How does a small protein take hold of a β-sheet that presents two kinds of chemistry at once? Along the edge, backbone amides and carbonyls offer hydrogen bonds. Across the face, leucines, valines and isoleucines sit among polar neighbours, and a binder has to displace water from both. That is the problem posed by our target, a putative nickel-responsive regulator from the TACK group.

Here is the target: MVNQLTIISISIPESLLEQVDATIAERGFASRSEITRQALRLFLKKDIPIENLDGEIVATVTIIYQEEANRERLLNAQHVYSGLVSTFLHAHIHEGYCLEVIILKGPAQTIRKFTDSLRTNEQIKQINTTILAQI

And here is our starting design, an 81-residue minibinder: MSSSSSSESEEELQKMFKKAVKEVKEELIEQGIDGVKDIELELHLKKIDLFESEEDKELMYLILKLAIKMMMLIVIKFNNQ

In silico complex, binder last:
Amino acid sequence: MVNQLTIISISIPESLLEQVDATIAERGFASRSEITRQALRLFLKKDIPIENLDGEIVATVTIIYQEEANRERLLNAQHVYSGLVSTFLHAHIHEGYCLEVIILKGPAQTIRKFTDSLRTNEQIKQINTTILAQI
Amino acid sequence: MSSSSSSESEEELQKMFKKAVKEVKEELIEQGIDGVKDIELELHLKKIDLFESEEDKELMYLILKLAIKMMMLIVIKFNNQ
Repeated sequence: MVNQLTIISISIPESLLEQVDATIAERGFASRSEITRQALRLFLKKDIPIENLDGEIVATVTIIYQEEANRERLLNAQHVYSGLVSTFLHAHIHEGYCLEVIILKGPAQTIRKFTDSLRTNEQIKQINTTILAQI
Repeated sequence: MSSSSSSESEEELQKMFKKAVKEVKEELIEQGIDGVKDIELELHLKKIDLFESEEDKELMYLILKLAIKMMMLIVIKFNNQ
């Protein structure tokens, strides 16, 4: 039998590792390696449906970011992808956080690039993407 | 008649938004959810041509209601922390 296991090392924030270890104990995973492999499979499988989509889709991207001043920087990023963004909804939440839902229409590949560019922004605390329709 | 000189499509989308906000607020209040009345949402239009047909307008309205409901629930949850 050919075994194709590869060992890698990754850096994890201490607080995240504590949550991982608690989850192992609570849910009965066998090891850190097992929970990590299952998490990677879920993440990789989540991306597979988007890669199989051709043509235009409608999606929403939900973001939570700190401080109204960062709104202008986010608008500049949207300008780079101006062909995708049709509209967005904005709300203020307590302690200076802002909540936005960005409604996108365009090629799935381009929408993926847009959301990936948002993930590099340190001011964004949460990001979630939902595909609503294929056109 | 009190219409402004804005584009007809932009004005129509703002009307859909206000109607959707009202409907979602009424729904959440009827369900006994506190903190809904004072939530303020803004709609910002970047590109009008997303929804060019009557079928697209119906889809847009459904998308708006879903997004508004999701946003209001997040705002309430965040404000209760």

Everything I say about structures and binding comes from computational prediction, with nothing measured.

At the outset, the binder's strand runs beside the target's, with binder E42 and H44 making backbone hydrogen bonds to target H90 and F88. The loop that follows continues the pairing to target S86, and the binder's second helix lies across the sheet, over target L89, L99, V101 and I103. Each variant is made from the best design so far, which I'll call the working design, and is compared with it.

## Variant 1: M60K

For the M60K variant, the predicted binding affinity declines. Binder M60, in the second helix, only grazes target T87 and I103, and lysine finds no lasting contact there. Binder H44 also loses its hydrogen bond to target R71. My inference is that a charge sits poorly beside this partly hydrophobic surface, and we keep methionine.

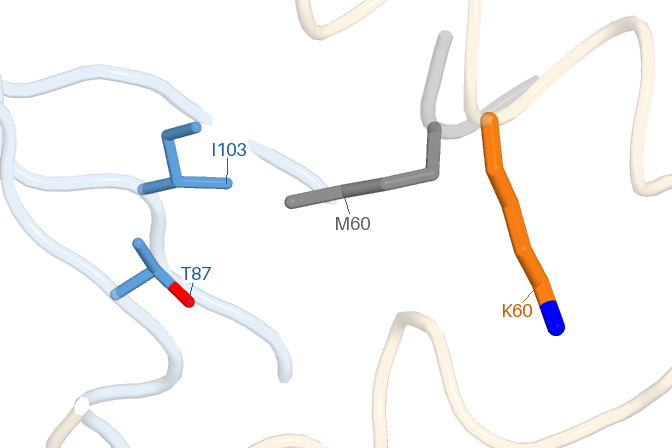
M60K beside target T87 and I103, with the old side chain in gray, the new one in orange and target residues in blue. In every panel, a dashed line is a polar contact in that particular model; a bond that most other predictions lack is treated as absent in the text.

## Variant 2: L43H

The modelled interaction between the target and the L43H variant suffers. In the binder's strand, L43 rests against target T87 and L89, whereas histidine merely brushes target F88 and L89. A flat, polar ring probably fits here less well than a branched hydrocarbon, so leucine stays.

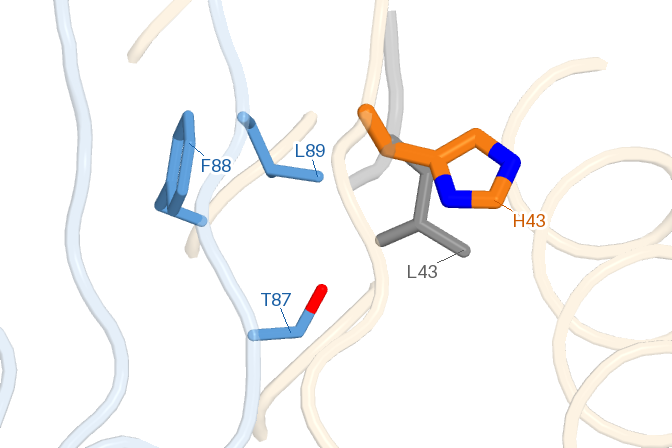
L43H with target T87, F88 and L89.

## Variant 3: L50M

For the L50M variant, we'd expect binding to be on par with the working design's. This binder loop residue trades contact with target S86 for contact with neighbouring V85. One nonpolar side chain seems able to stand in for another, but without a gain the substitution isn't carried forward.

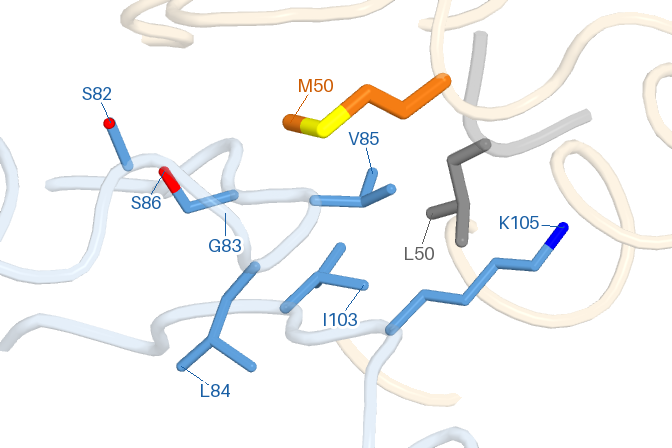
L50M with target S82 through S86, I103 and K105.

## Variant 4: L50Y and I74R

With the working design as the baseline, L50Y plus I74R sharply lowers predicted affinity for the target. Beforehand, binder L50 lies against target S86, and I74, in the second helix, against target L99. Afterwards the binder can't be placed reliably, so I have no new contacts to describe. Tyrosine may crowd the loop, or arginine may bring charge into a greasy patch, but we can't separate the two. Both are dropped.

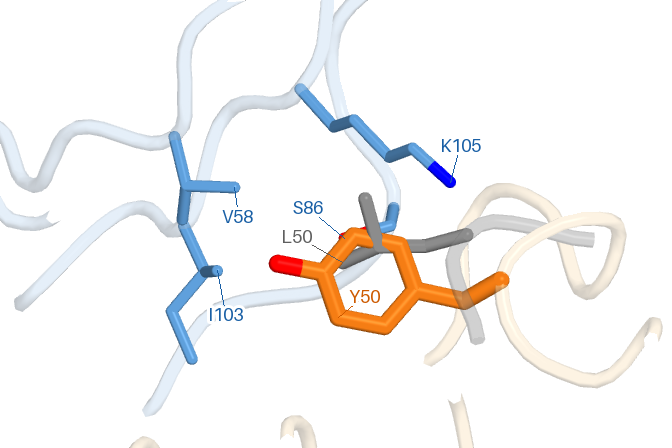
L50Y with target V58, S86, I103 and K105.

## Variant 5: M60Q and I68Y

If I had to sum up the prediction for M60Q with I68Y in a word, it'd be worse. Both sit in the binder's second helix. Glutamine gives up methionine's faint contact with target T87 and I103, while tyrosine skims target L89 much as isoleucine does. Elsewhere, binder L43 comes away from target T87, and binder M70 from target V101. The packing may have loosened, though either substitution could be responsible, and we keep neither.

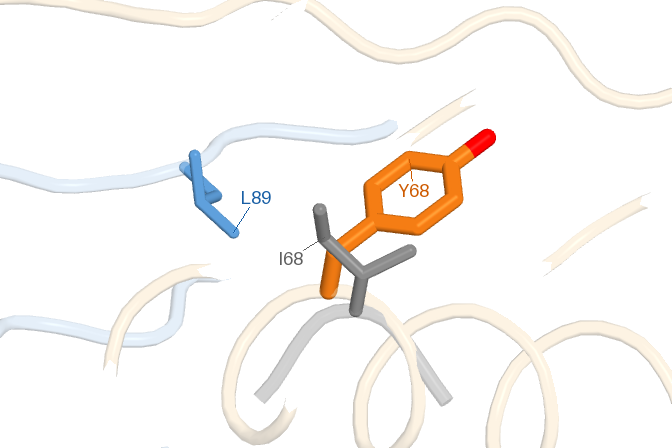
I68Y near target L89, with the old binder superimposed on the new pose.

## Variant 6: E42I and H44W

Following E42I and H44W, the modelled binder–target complex shows impaired binding. These binder strand positions still pair with the backbone of target H90 and F88, and tryptophan still lies against F88. But target R71 loses its salt bridge from position 42 and its hydrogen bond from position 44. Packing against target H90 from position 42 goes too, as does a backbone hydrogen bond to target T87. Together those losses plausibly explain the decline, and we stay with the starting design.

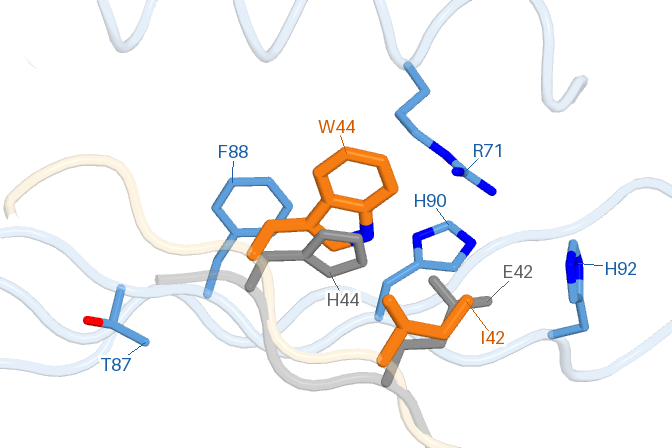
H44W and E42I with target R71, T87, F88, H90 and H92.

## Variant 7: H44F and L45P

For the variant with H44F and L45P, the predicted binding affinity improves. Binder F44 gives up histidine's hydrogen bond to target R71, but preserves the backbone bonds to target T87 and F88, and now lies against H90 as well as F88. Next along the strand, P45 has only leucine's glancing contact with target S86 and T87.

Nearby, binder K47 gains packing with target G83, while binder E42 and L43 lose theirs with target H90 and T87. Broader aromatic contact may help, or proline may stiffen the backbone usefully; neither is tested alone. Both enter the working design.

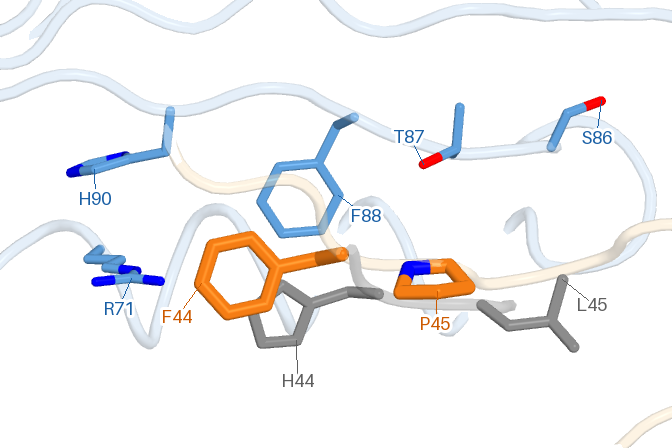
H44F and L45P with target R71, S86, T87, F88 and H90.

## Variant 8: K47N

The computed interaction between the target and the K47N variant benefits. In the binder's loop, lysine leans on target G83 and pairs with the backbone of S86. Asparagine lets go of G83 and extends the backbone pairing to target V85. Further along, binder L50 meets target L84, and binder F51 meets target I103 and K105, although binder M70 leaves target V101.

Because the new hydrogen bonding runs between backbones, I suspect asparagine favors a loop shape that seats more closely. K47N joins the working design.

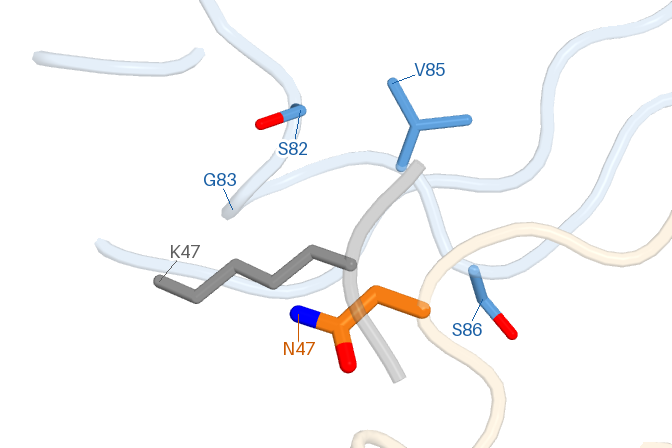
K47N with target S82, G83, V85 and S86.

## Variant 9: I48P

For the I48P variant, we'd expect binding to match the working design's. Either residue at this binder loop position only grazes target S86. Binder N47 adds a hydrogen bond to the backbone of target V85, while binder L50 and F78 lose contact with target L84 and I64, respectively. These shifts may offset each other, and isoleucine stays.

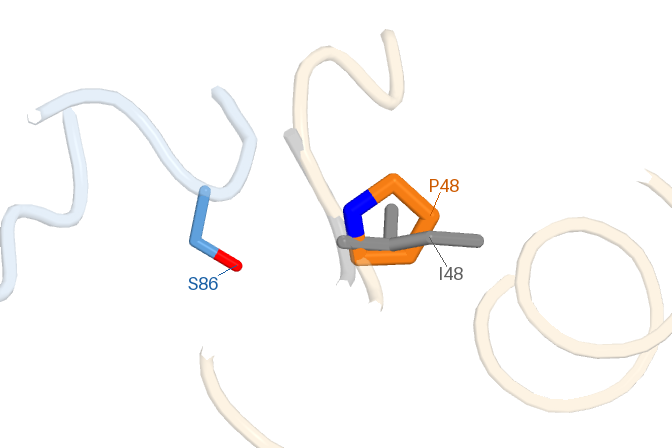
I48P beside target S86.

## Variant 10: E42A and I68R

Against the working design, E42A with I68R greatly lowers predicted affinity. Before the change, binder E42 pairs with the backbone of target H90, and binder I68 lightly touches target L89. The variant yields no trustworthy arrangement of the complex. Alanine might destabilize the strand, or arginine might disturb hydrophobic packing around the second helix, but I can't assign the blame. We discard both.

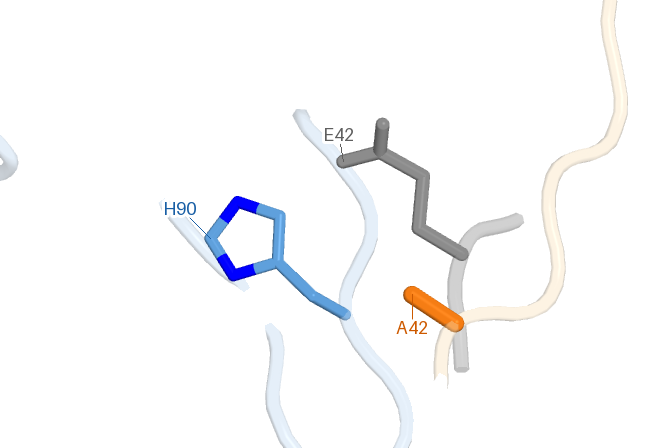
E42A near target H90, with the variant superimposed on the earlier design's pose.

## Variant 11: I48V

If I had to sum up the predicted effect of I48V in a word, it'd be neutral. Valine skims target S86 just as isoleucine does, and binder N47 again adds a hydrogen bond to the backbone of target V85. Taken with proline, this suggests that the side chain at 48 contributes little. The working design is unchanged.

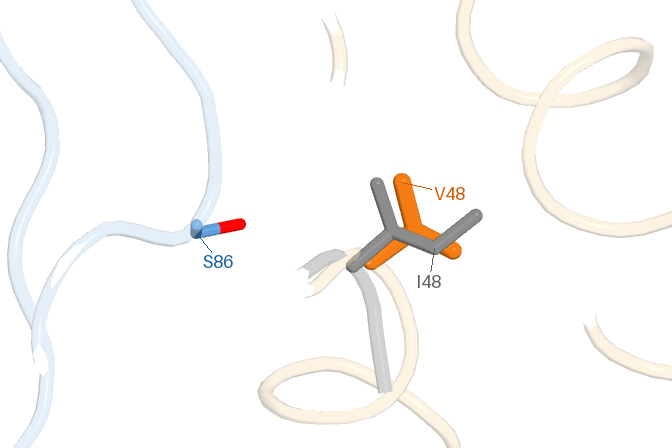
I48V beside target S86.

## Variant 12: M71R

Following M71R, the complex shows severely impaired binding in the prediction. Binder M71 reaches from the second helix to target L89, H90, L99 and V101, a largely hydrophobic patch. With arginine there, the binder's placement becomes uncertain. This time a single substitution is responsible, and the likely reason is the cost of stripping water from a charged group to bury it among hydrocarbons. We keep methionine.

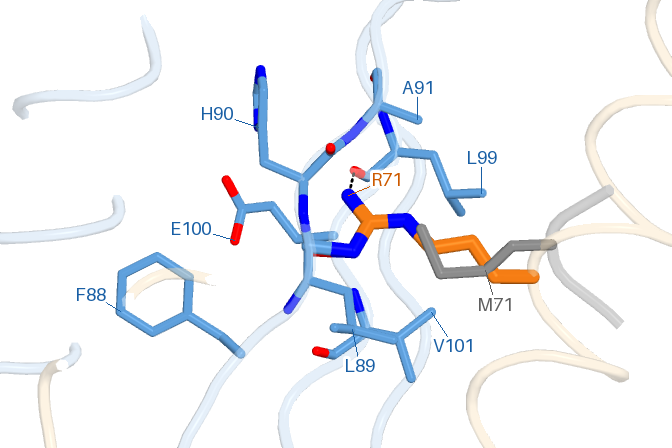
Binder substitution M71R with target F88 through A91 and L99 through V101.

## Variant 13: N79V

For the N79V variant, the computed binding affinity holds steady. Near the end of the binder's second helix, asparagine only brushes target I93 and H94, and valine makes no persistent contact. The extra bond from binder N47 to target V85 reappears. There seems to be little at stake at 79, and we don't adopt the substitution.

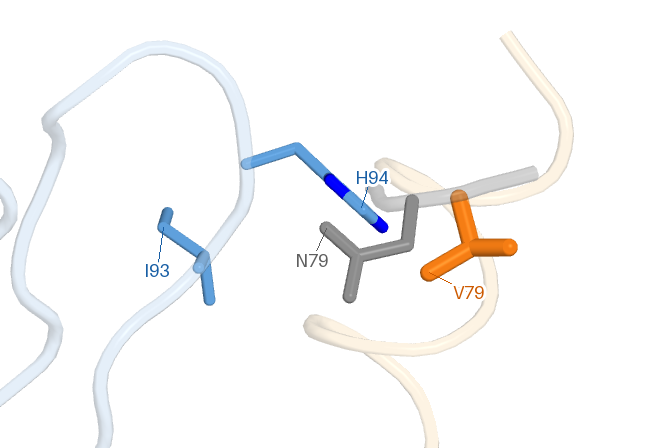
N79V with target I93 and H94.

## Variant 14: E27L and E42N

The predicted interaction between the target and the variant with E27L and E42N suffers badly. Binder position 27, in the first helix, has no stable target contact with either side chain. At 42, backbone pairing with target H90 dwindles to a light touch. Binder F44 also loses its backbone pairing with target F88, and binder L41 and K46 come away from target A91 and V85.

The strand appears to be peeling off. That makes E42N my suspect, but E27L could act through the binder's fold. Neither is kept.

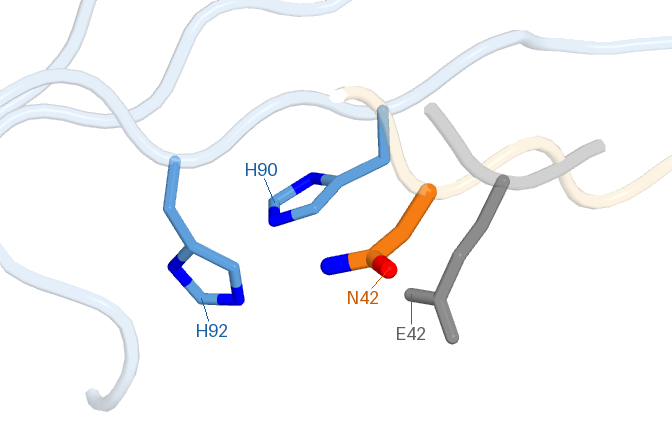
E42N with target H90 and H92.

## Variant 15: L41I

For the L41I variant, we'd expect binding to be about level with the working design's. Just before the binder's strand, leucine rests on target A91, while isoleucine only skims target L89, H90 and A91. Binder L59 gains contact with target V58, which may compensate. Leucine stays.

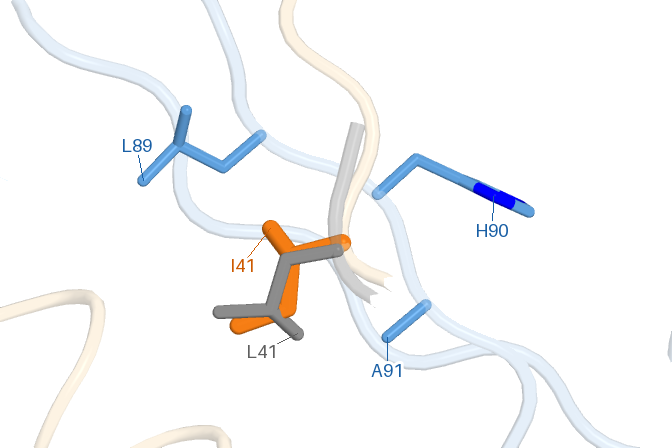
L41I with target L89, H90 and A91.

## Variant 16: I48V and F51R

Relative to the working design, I48V with F51R lowers modelled affinity. Binder position 48 still grazes target S86. But the loop's F51 nestles against target V58, S86, I103 and K105, and arginine holds on to none of them. Binder L50 also loses its packing with target L84 and S86 and its backbone hydrogen bond to K105, although binder N47 adds its bond to target V85.

Since I48V alone is neutral, F51R is the likely cause, presumably because it removes a ring that anchors the loop. We keep neither.

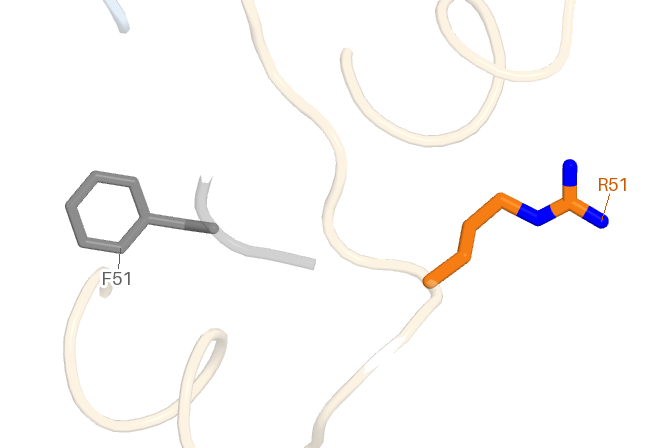
F51R, with the old binder superimposed on the new pose and no target residue near enough to draw.

## Variant 17: E27R

In a word, the prediction for E27R is neutral. Neither glutamate nor arginine at this position in the binder's first helix keeps contact with the target, which probably explains why reversing the charge matters so little. Binder N47 shows its extra bond to target V85 once more, and the working design stays as it is.

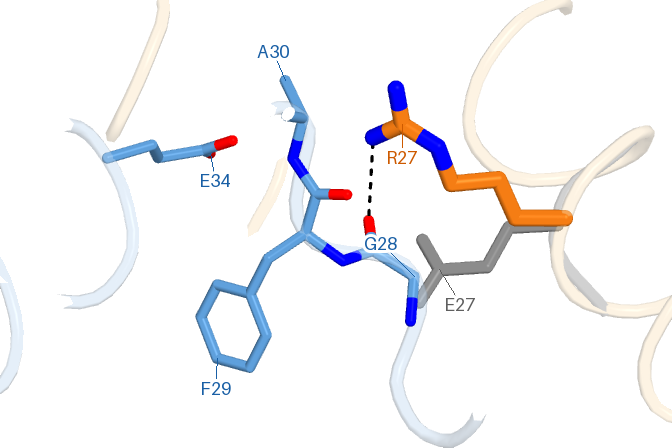
E27R with target G28, F29, A30 and E34, the old binder superimposed on the new pose.

## What this target wants

The best design overall is variant 8, carrying H44F, L45P and K47N. Its predicted binding is far better than the starting design's, and its interface is modelled with confidence.

Here is its sequence: MSSSSSSESEEELQKMFKKAVKEVKEELIEQGIDGVKDIELELFPKNIDLFESEEDKELMYLILKLAIKMMMLIVIKFNNQ

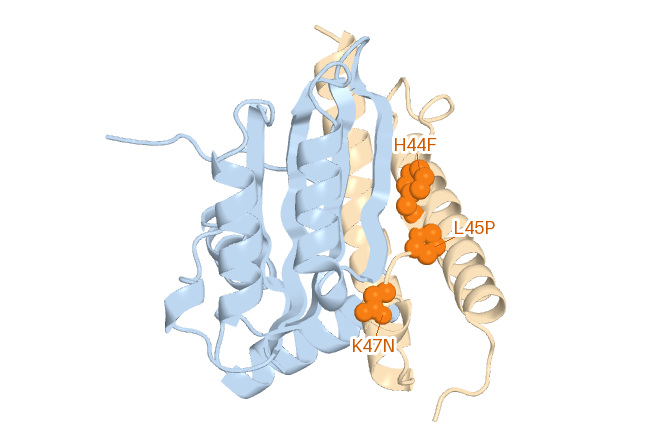
The whole final complex, with the target in pale blue, the binder in pale orange and side chains that differ from the start as orange spheres.

Along the sheet's edge, the predictions favor backbone pairing from binder positions 42, 44, 46 and 47 to the target stretch from V85 to H90. They prefer phenylalanine at 44 together with proline at 45, asparagine at 47, and nonpolar leucine at 43 against target L89. I would keep glutamate at 42, since every variant replacing it fares worse, though each carries another substitution too.

Across the face, they favor hydrophobic side chains, most clearly binder M71 over target L89, L99 and V101, and aromatic F51 beside target V58, I103 and K105. Binder L50, M60, I63, I74 and F78 extend that surface, and binder D56 adds a salt bridge to target K105. Binder positions 27, 41, 48, 50 and 79 tolerate the single substitutions tried, without gain.

What the predictions advise against is anything that loosens the strand pairing, and charged or polar replacements at binder positions 43, 51, 60 and 71, where the binder covers the target's hydrophobic face.